# Fitting an antibody Fv to a DUF559 domain

The surface this antibody covers is a patchwork of strands, neighbouring loops and the end of a helix, where hydrophobic side chains lie among charged ones and exposed backbone. It belongs to a DUF559 domain-containing protein from unclassified Planctomycetota.

Target sequence: MIKLLEQYLGSINESIYNKKRPRAEGTELITSVIQTFAKENQFGFEREVFLGLTRKTNDYKGLIDIIIIKPDGTRYAIEIDSSNKKWSLEKLIHAHNIGYVPVWIRWHTKIKIEIPKHINLINLIKGK

Starting Fv: VH: QVQLVQSGAEVKKPGSSVKVSCKASGGNFNRLLISWVRQAPGQGLEWMGGILPKSGSANYAQKFQGRVTITADESSAYMELSSLRSEDTAVYYCATIDLRSPFNYFDYWGQGTLVTVSS VL: DIQMTQSPSTLSASVGDRVTITCRASQNINKVLAWYQQKPGKAPNLLIYKASTLHTGVPSRFSGSGSGTEFTLTISSLQPDDLATYYCQQTKGPYTFGQGTKVEVK

Structure prediction before any mutation:
Amino acid sequence: MIKLLEQYLGSINESIYNKKRPRAEGTELITSVIQTFAKENQFGFEREVFLGLTRKTNDYKGLIDIIIIKPDGTRYAIEIDSSNKKWSLEKLIHAHNIGYVPVWIRWHTKIKIEIPKHINLINLIKGK
Amino acid sequence: QVQLVQSGAEVKKPGSSVKVSCKASGGNFNRLLISWVRQAPGQGLEWMGGILPKSGSANYAQKFQGRVTITADESSAYMELSSLRSEDTAVYYCATIDLRSPFNYFDYWGQGTLVTVSS
Amino acid sequence: DIQMTQSPSTLSASVGDRVTITCRASQNINKVLAWYQQKPGKAPNLLIYKASTLHTGVPSRFSGSGSGTEFTLTISSLQPDDLATYYCQQTKGPYTFGQGTKVEVK
Repeated sequence: MIKLLEQYLGSINESIYNKKRPRAEGTELITSVIQTFAKENQFGFEREVFLGLTRKTNDYKGLIDIIIIKPDGTRYAIEIDSSNKKWSLEKLIHAHNIGYVPVWIRWHTKIKIEIPKHINLINLIKGK
Repeated sequence: QVQLVQSGAEVKKPGSSVKVSCKASGGNFNRLLISWVRQAPGQGLEWMGGILPKSGSANYAQKFQGRVTITADESSAYMELSSLRSEDTAVYYCATIDLRSPFNYFDYWGQGTLVTVSS
Repeated sequence: DIQMTQSPSTLSASVGDRVTITCRASQNINKVLAWYQQKPGKAPNLLIYKASTLHTGVPSRFSGSGSGTEFTLTISSLQPDDLATYYCQQTKGPYTFGQGTKVEVK
């Protein structure tokens, strides 16, 4: 699954770095490619899913950007970030602990924080 | 509250096929993962495969790959097992996972369908 | 695939006894484990999911514990209604079940 998803995302790598496009549109383009990937492979696809983690500093519900579900019961938790968000990694660690395959999709800025073991990285950062 | 009602018992000859149905009611069928689990007499439970009815996507346990086909329509799932042998004699269950739950567990089971394969 | 091994295969106990059933996974499954009870001629019933969370309507004498590769199901005071075969299941996927533990009355 992860390697095939990475191939899908490779096809749009230049498009997310179009300087005439707002950065928020780059994240939505990545999301739409993942939705197309799920549709074409007939996987389950859900957005903004609460897996039970509440942020201690503000009691915000931790929403996972995308969940992909296979018929064999395998579930993937995907976070898409343009920056080094430790909170996204905390959500992915939690997802891993409850049985999800954690996936971090990074684009735009360099990775400057430690990536926990078991988190699968898809690196779309240009020139890296 | 999901209820699962399966088709009746069947007696089959070796080399033939069987198709078992599982009708779901009382819930949102497109929010389920439907699995098929079998149990030979005096034996344990064995997962055969599952389907996401919303997409029609199915996955099979490696042991059954090539012999099993799982399909769904608006409210029912179907499991077809081909090239039957005597060791395929078992009770076949459908069971569900509600995808609104973030956790996988089979909380609803059909009543089971006995398939007997004999010459 | 992840193999699940239960022990014992058969267990004899008296009403009121504390009963413990063990399940081992061939690799780390964190807490992604369910327990089922099955009576003869009936479909399995969910008892516990997420290793330790009781399913709705399950008597409080049932409890589950464990993480990683070793898990237990405990019945604190065995009742006649608890005479059944018990199965563990890893739910990380693709799903696999333990071989079962039959609980009998002495």

Binder residues are marked HC (heavy chain) or LC (light chain), and numbering runs sequentially along each chain. All structures and outcomes here come from computer models, and none has been checked by experiment. Each mutant is built on and compared with the baseline, the best design so far.

## HC p.Phe103Tyr

What does adding a ring hydroxyl in CDR-H3, with HC p.Phe103Tyr, do?

It is predicted to be helpful, and the mutant becomes the baseline. Both rings rest against target Ile98, but HC Tyr103 also hydrogen-bonds through its backbone to target Arg75. Since that bond does not use the hydroxyl, tyrosine may act by adjusting how the loop sits.

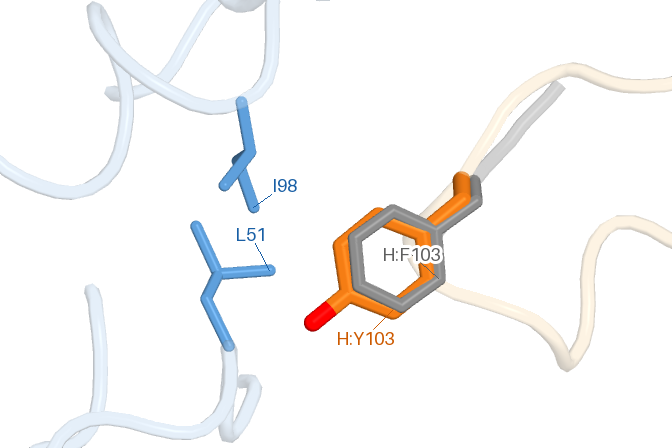
HC p.Phe103Tyr beside target Leu51 and Ile98, with the old side chain gray, the new one orange and target residues blue. These views use one predicted model apiece and draw its polar contacts as dashes; a bond that most other predictions lack is treated as absent in the text.

## HC p.Ser57Phe

How does CDR-H2 respond when HC p.Ser57Phe replaces a small polar group with a ring?

The substitution is predicted to be harmless but brings no gain, so serine stays. HC Ser57 hydrogen-bonds to the backbone of target Gln42 and touches Gln42 and Pro71. Phenylalanine gives up that bond and lies against target Gln42 and Phe43, while HC Lys54 gains a salt bridge to target Glu46. The gains and losses plausibly cancel.

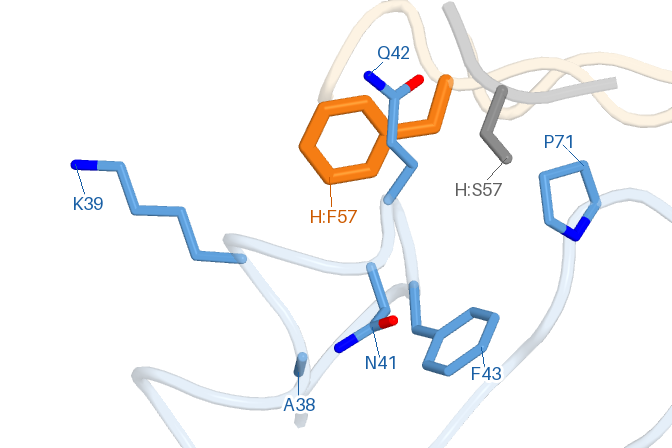
HC p.Ser57Phe near target Gln42, Phe43 and Pro71.

## HC p.Gly50Phe

What happens when HC p.Gly50Phe puts the same ring in place of a CDR-H2 glycine?

Affinity is expected to fall sharply, and the baseline stands. HC Gly50 only grazes target Pro71. The mutant cannot be placed reliably on the target, so its contacts are unknown, although a lack of room for the ring is a reasonable guess.

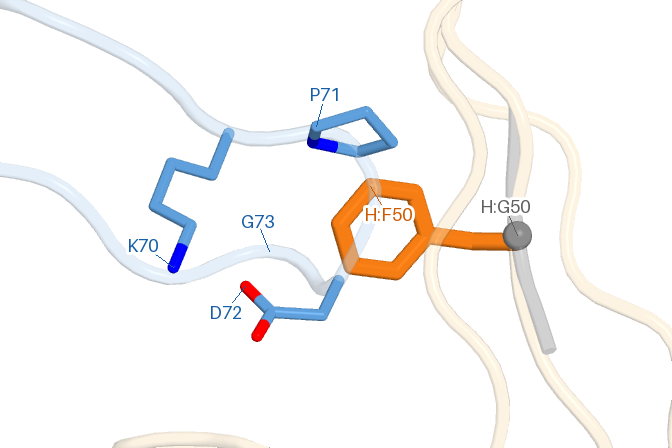
HC p.Gly50Phe overlaid on the baseline pose, with target Lys70, Pro71, Asp72 and Gly73.

## HC p.Pro102Phe

Does exchanging a CDR-H3 proline for an aromatic residue, through HC p.Pro102Phe, matter?

The predicted effect is neutral, and proline is retained. The backbone hydrogen bond to target Tyr100 survives, and the ring adds packing against target Phe50, Leu51 and Gly52. Covering more of this loop does not by itself appear to improve the design.

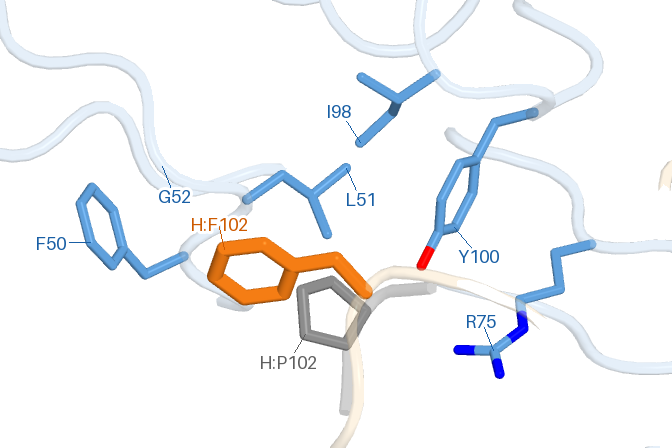
HC p.Pro102Phe with target Phe50, Leu51, Gly52 and Tyr100.

## HC p.Pro102Ser

And if HC p.Pro102Ser makes this position small and polar?

This too is predicted to be harmless, leaving the baseline unchanged. Serine makes the same backbone bond to target Tyr100 as proline. That suggests the loop can present its backbone to the target without proline's rigid ring.

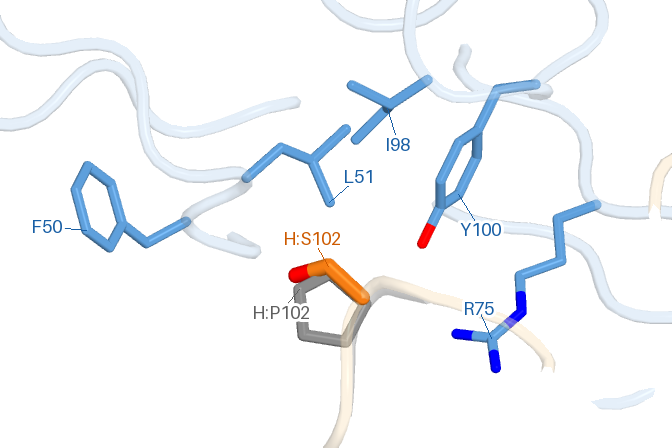
HC p.Pro102Ser with target Phe50, Leu51 and Tyr100.

## HC p.Pro102Trp

How does the largest side chain fare here, in HC p.Pro102Trp?

Tryptophan is expected to reduce affinity and is not adopted. It preserves the backbone bond to target Tyr100 and adds contact with Leu51, so the contacts do not explain the loss. Given that phenylalanine and serine are tolerated, the double ring may exceed the space comfortably available.

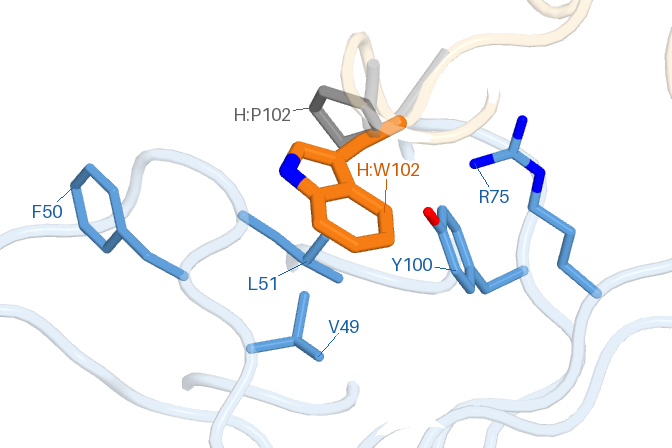
HC p.Pro102Trp beside target Val49, Phe50, Leu51 and Tyr100.

## HC p.Leu52Phe/p.Leu99Asn

What follows when HC p.Leu52Phe/p.Leu99Asn makes a CDR-H2 leucine aromatic and a CDR-H3 leucine polar?

The pair is predicted to be harmful, so both leucines remain. HC Leu52 nestles against target Phe43, Ile69, Lys70 and Pro71, whereas phenylalanine reaches only Ile69. HC Leu99 also leans on target Ile69, but asparagine finds no lasting partner. Thinner packing over this largely hydrophobic patch is a likely cause, though neither substitution can be singled out.

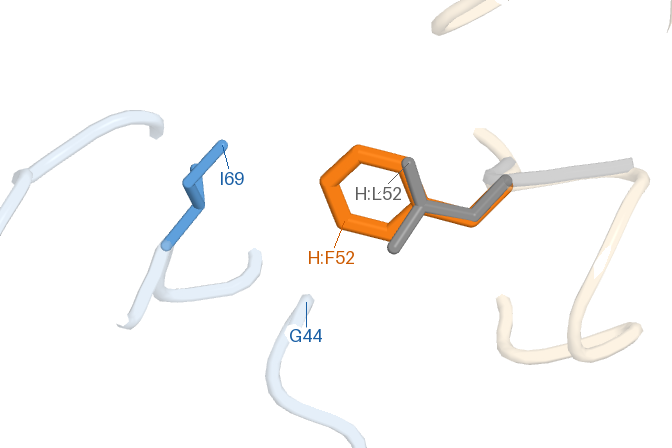
HC p.Leu52Phe near target Gly44 and Ile69, with the old binder overlaid on the new pose.

## HC p.Gly50Ala/p.Ser101Thr

HC p.Gly50Ala/p.Ser101Thr adds a methyl group each to CDR-H2 and CDR-H3; what is the effect?

Lower affinity is predicted, and the mutant is set aside. HC Ala50 brushes target Pro71 as glycine does, and HC Thr101 keeps serine's backbone bond to target Arg75. Elsewhere, HC Leu99 gains a backbone bond to that arginine, while framework residue HC Trp47 loses its packing against target Asp72. The added bulk may shift the interface, but either methyl could be responsible.

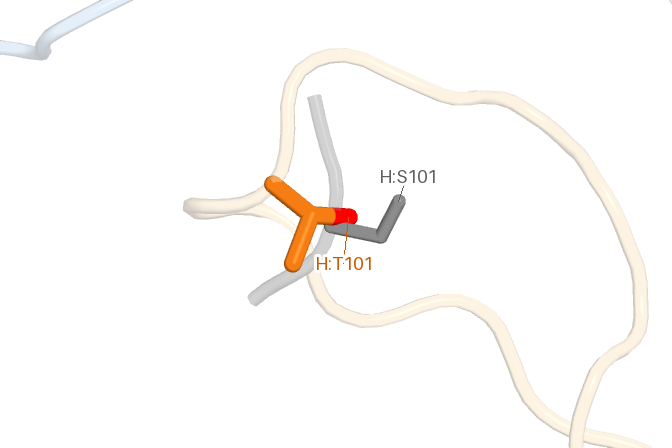
HC p.Ser101Thr, with no target residue close enough to be drawn.

## HC p.Pro102Leu/p.Tyr103Phe

Where does HC p.Pro102Leu/p.Tyr103Phe, which alters adjacent CDR-H3 residues, leave the design?

The combination is expected to reduce affinity and is dropped. HC Leu102 retains the backbone bond to target Tyr100 and touches Leu51. HC Phe103 still meets target Ile98 but loses the backbone bond to Arg75. Undoing the earlier tyrosine substitution could account for the result, so leucine's own effect remains unknown.

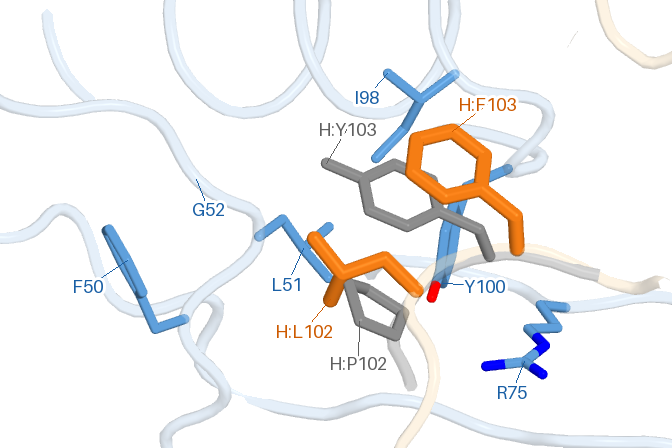
HC p.Pro102Leu/p.Tyr103Phe with target Leu51, Arg75, Ile98 and Tyr100.

## HC p.Ser101Asn

What comes of trading a hydroxyl for an amide in CDR-H3, with HC p.Ser101Asn?

The substitution is expected to enhance affinity and joins the baseline. Either residue bonds to target Arg75 through its backbone, and the new contact lies elsewhere: HC Arg31 in CDR-H1 settles against target Glu46. Asparagine may therefore work indirectly, by shaping the heavy-chain loops.

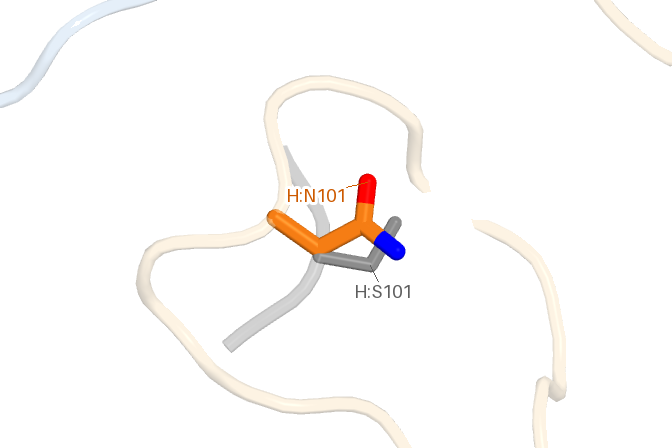
HC p.Ser101Asn, with no target residue within drawing distance.

## LC p.Lys31Ile/p.Val32Ala

In CDR-L1, LC p.Lys31Ile/p.Val32Ala removes a charge and shortens the next side chain; how does this mutant compare?

It is predicted to be very helpful, and both substitutions are carried forward. LC Lys31 has no stable contact, whereas isoleucine packs against target Asn97 and Ile98 and forms a backbone-to-backbone hydrogen bond with Asn97. LC Val32 rests on target Gly99, while alanine only skims Asn97, Ile98 and Gly99.

In addition, LC Asn30 gains contact with target Asn97, LC Lys92 meets target Gly99, and HC Asn104 hydrogen-bonds to target Arg75. A small neighbour may let the isoleucine draw close to the helix end, but the credit belongs to the pair.

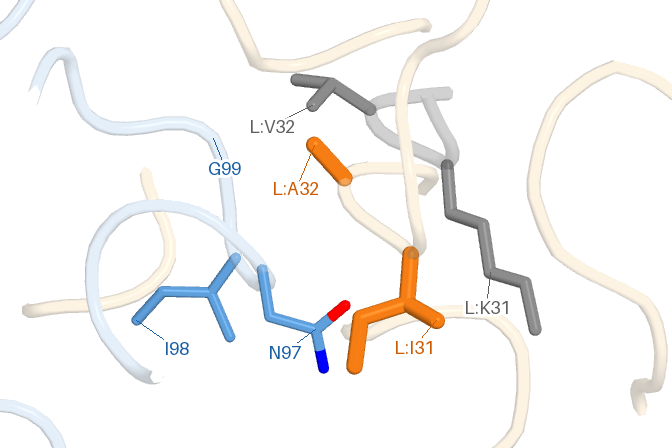
LC p.Lys31Ile/p.Val32Ala beside target Asn97, Ile98 and Gly99.

## HC p.Ile97Ser / LC p.Val32 restored by p.Ala32Val

What if HC p.Ile97Ser in CDR-H3 accompanies a return to valine through LC p.Ala32Val?

Together they are predicted to be harmful, and neither is kept. HC position 97 scarcely reaches target Arg75 with either residue. LC Val32 presses on target Ile98 and Gly99, but LC Ile31 loses its backbone bond and packing with target Asn97. HC Asn59 also loses its bond to the backbone of target Asp72. Valine may prop CDR-L1 away from the helix, although losing the heavy-chain isoleucine could also unsettle the binder.

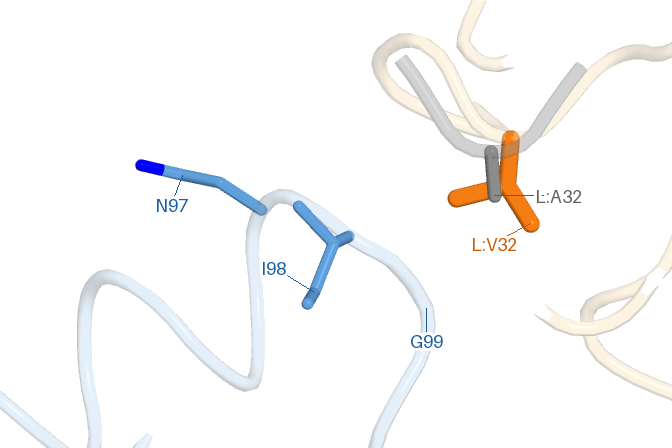
LC p.Ala32Val with target Asn97, Ile98 and Gly99.

## HC p.Asn101Ser

With the light chain now altered, what does restoring serine through HC p.Asn101Ser do?

The reversal is expected to reduce affinity, so asparagine stays. The backbone bond to target Arg75 persists, but HC Arg31 leaves target Glu46 and HC Arg100 loses its bond to the backbone of target Arg47. This supports the inference that asparagine helps position other binder residues.

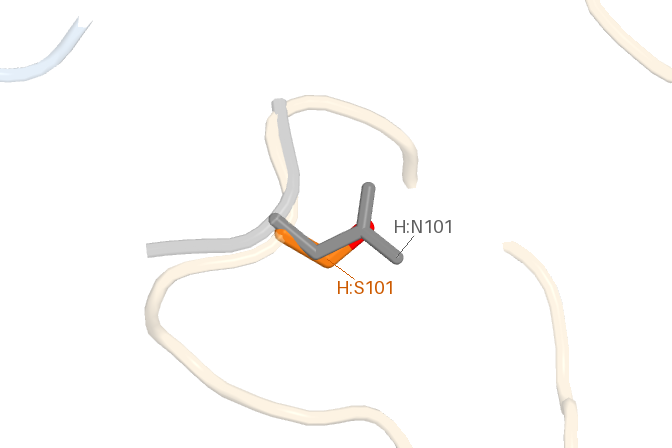
HC p.Asn101Ser, with no target residue near enough to appear.

## HC p.Asn101Glu

How does a negative charge suit the same position, in HC p.Asn101Glu?

Glutamate is predicted to be harmful, and the baseline holds. It keeps the backbone bond to target Arg75 without forming a salt bridge. Meanwhile HC Arg31 parts from target Glu46, and HC Asn104 loses its hydrogen bond to target Arg75. Like serine, glutamate seems less able than asparagine to support the surrounding contacts.

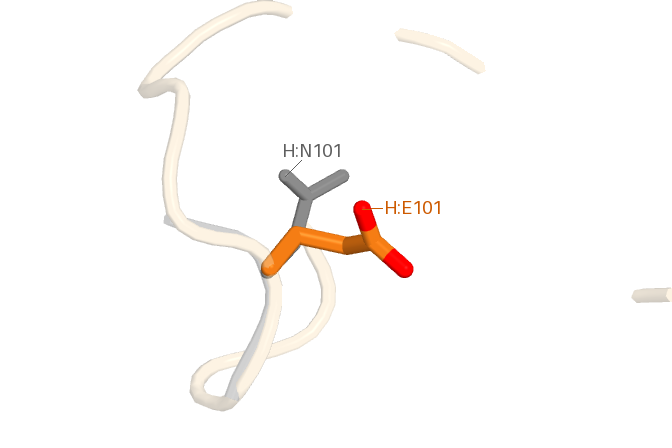
HC p.Asn101Glu, with no target residue close enough to show.

## LC p.Ala32Ile/p.Tyr95Thr

What results from enlarging a CDR-L1 residue and shrinking one in CDR-L3, with LC p.Ala32Ile/p.Tyr95Thr?

A large loss of affinity is predicted, and the mutant is discarded. LC Ile32 packs against target Ile98 and Gly99, which alanine only skims. LC Tyr95 lies across target Asp72 and Gly73, whereas threonine hardly reaches Asp72. HC Arg31 and HC Arg100 also lose packing with target Glu46, as does HC Leu52 with target Phe43. Such distant losses suggest that the whole Fv shifts, with each substitution's share unresolved.

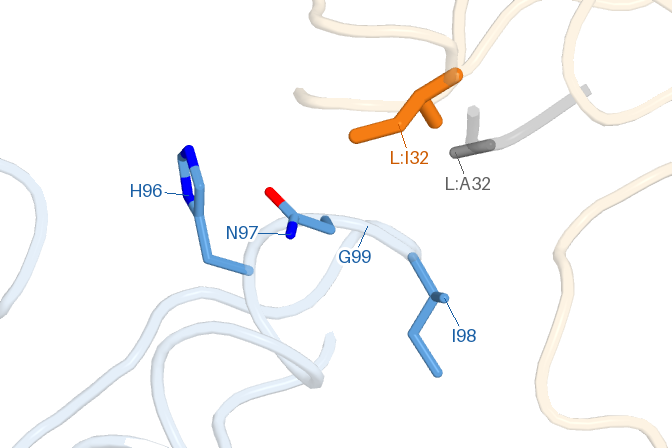
LC p.Ala32Ile near target His96, Asn97, Ile98 and Gly99.

## HC p.Asn104Asp

HC p.Asn104Asp turns a CDR-H3 amide into a carboxylate of similar size; what does that change?

It is expected to reduce affinity greatly, so asparagine remains. HC Asn104 hydrogen-bonds to target Arg75 and to the backbone of target Gly73. Aspartate still packs against Arg75 and forms a salt bridge with it, but the Gly73 bond disappears. An amide can donate a hydrogen bond, while a carboxylate cannot and is costlier to strip of water. The salt bridge probably fails to repay those costs.

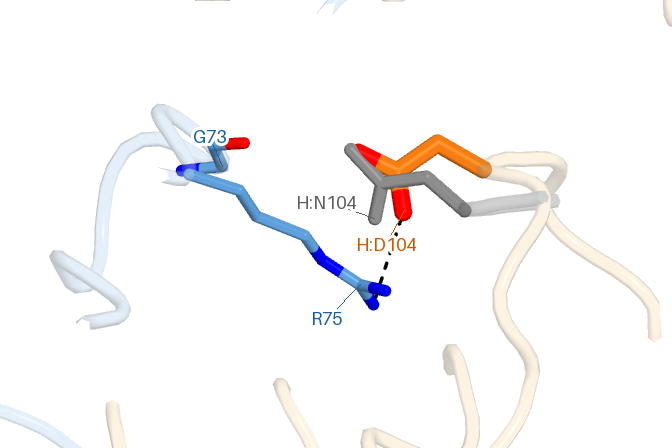
HC p.Asn104Asp with target Gly73 and Arg75.

## The resulting design

The best design combines HC p.Ser101Asn/p.Phe103Tyr with LC p.Lys31Ile/p.Val32Ala and is predicted to bind far better than the starting Fv. Its interface is modelled with confidence. HC Tyr103 still rests on target Ile98, although its earlier backbone bond to target Arg75 is not evident in this complex.

Final Fv: VH: QVQLVQSGAEVKKPGSSVKVSCKASGGNFNRLLISWVRQAPGQGLEWMGGILPKSGSANYAQKFQGRVTITADESSAYMELSSLRSEDTAVYYCATIDLRNPYNYFDYWGQGTLVTVSS VL: DIQMTQSPSTLSASVGDRVTITCRASQNINIALAWYQQKPGKAPNLLIYKASTLHTGVPSRFSGSGSGTEFTLTISSLQPDDLATYYCQQTKGPYTFGQGTKVEVK

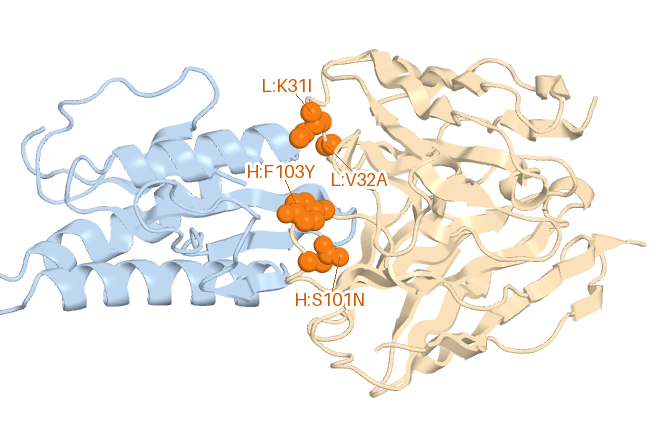
The whole final complex, with the target pale blue, the binder pale orange and side chains that differ from the start as orange spheres.

## What this target wants from a binder

Around target Arg75 and Gly73, the predictions favor neutral amides: HC Asn104 for direct hydrogen bonds, and HC Asn101 apparently to support the contacts of HC Arg31 and HC Arg100 near target Glu46. At the helix end, target Asn97 and Ile98 are best served by tyrosine at HC 103 and by hydrophobic LC Ile31 paired with small LC Ala32.

The favored designs also keep aliphatic HC Leu52 and HC Leu99 over the patch formed by target Phe43, Ile69 and Pro71, and aromatic HC Trp47 and LC Tyr95 against target Asp72, though the evidence here comes from combined substitutions. HC 102 bonds to target Tyr100 through its backbone and accepts proline, serine or phenylalanine.

The predictions argue against bulk at HC 50, tryptophan at HC 102, glutamate at HC 101 and aspartate at HC 104, and more tentatively against enlarging LC 32. They favor preserving close packing and backbone hydrogen bonds over simply adding a larger ring or a complementary charge.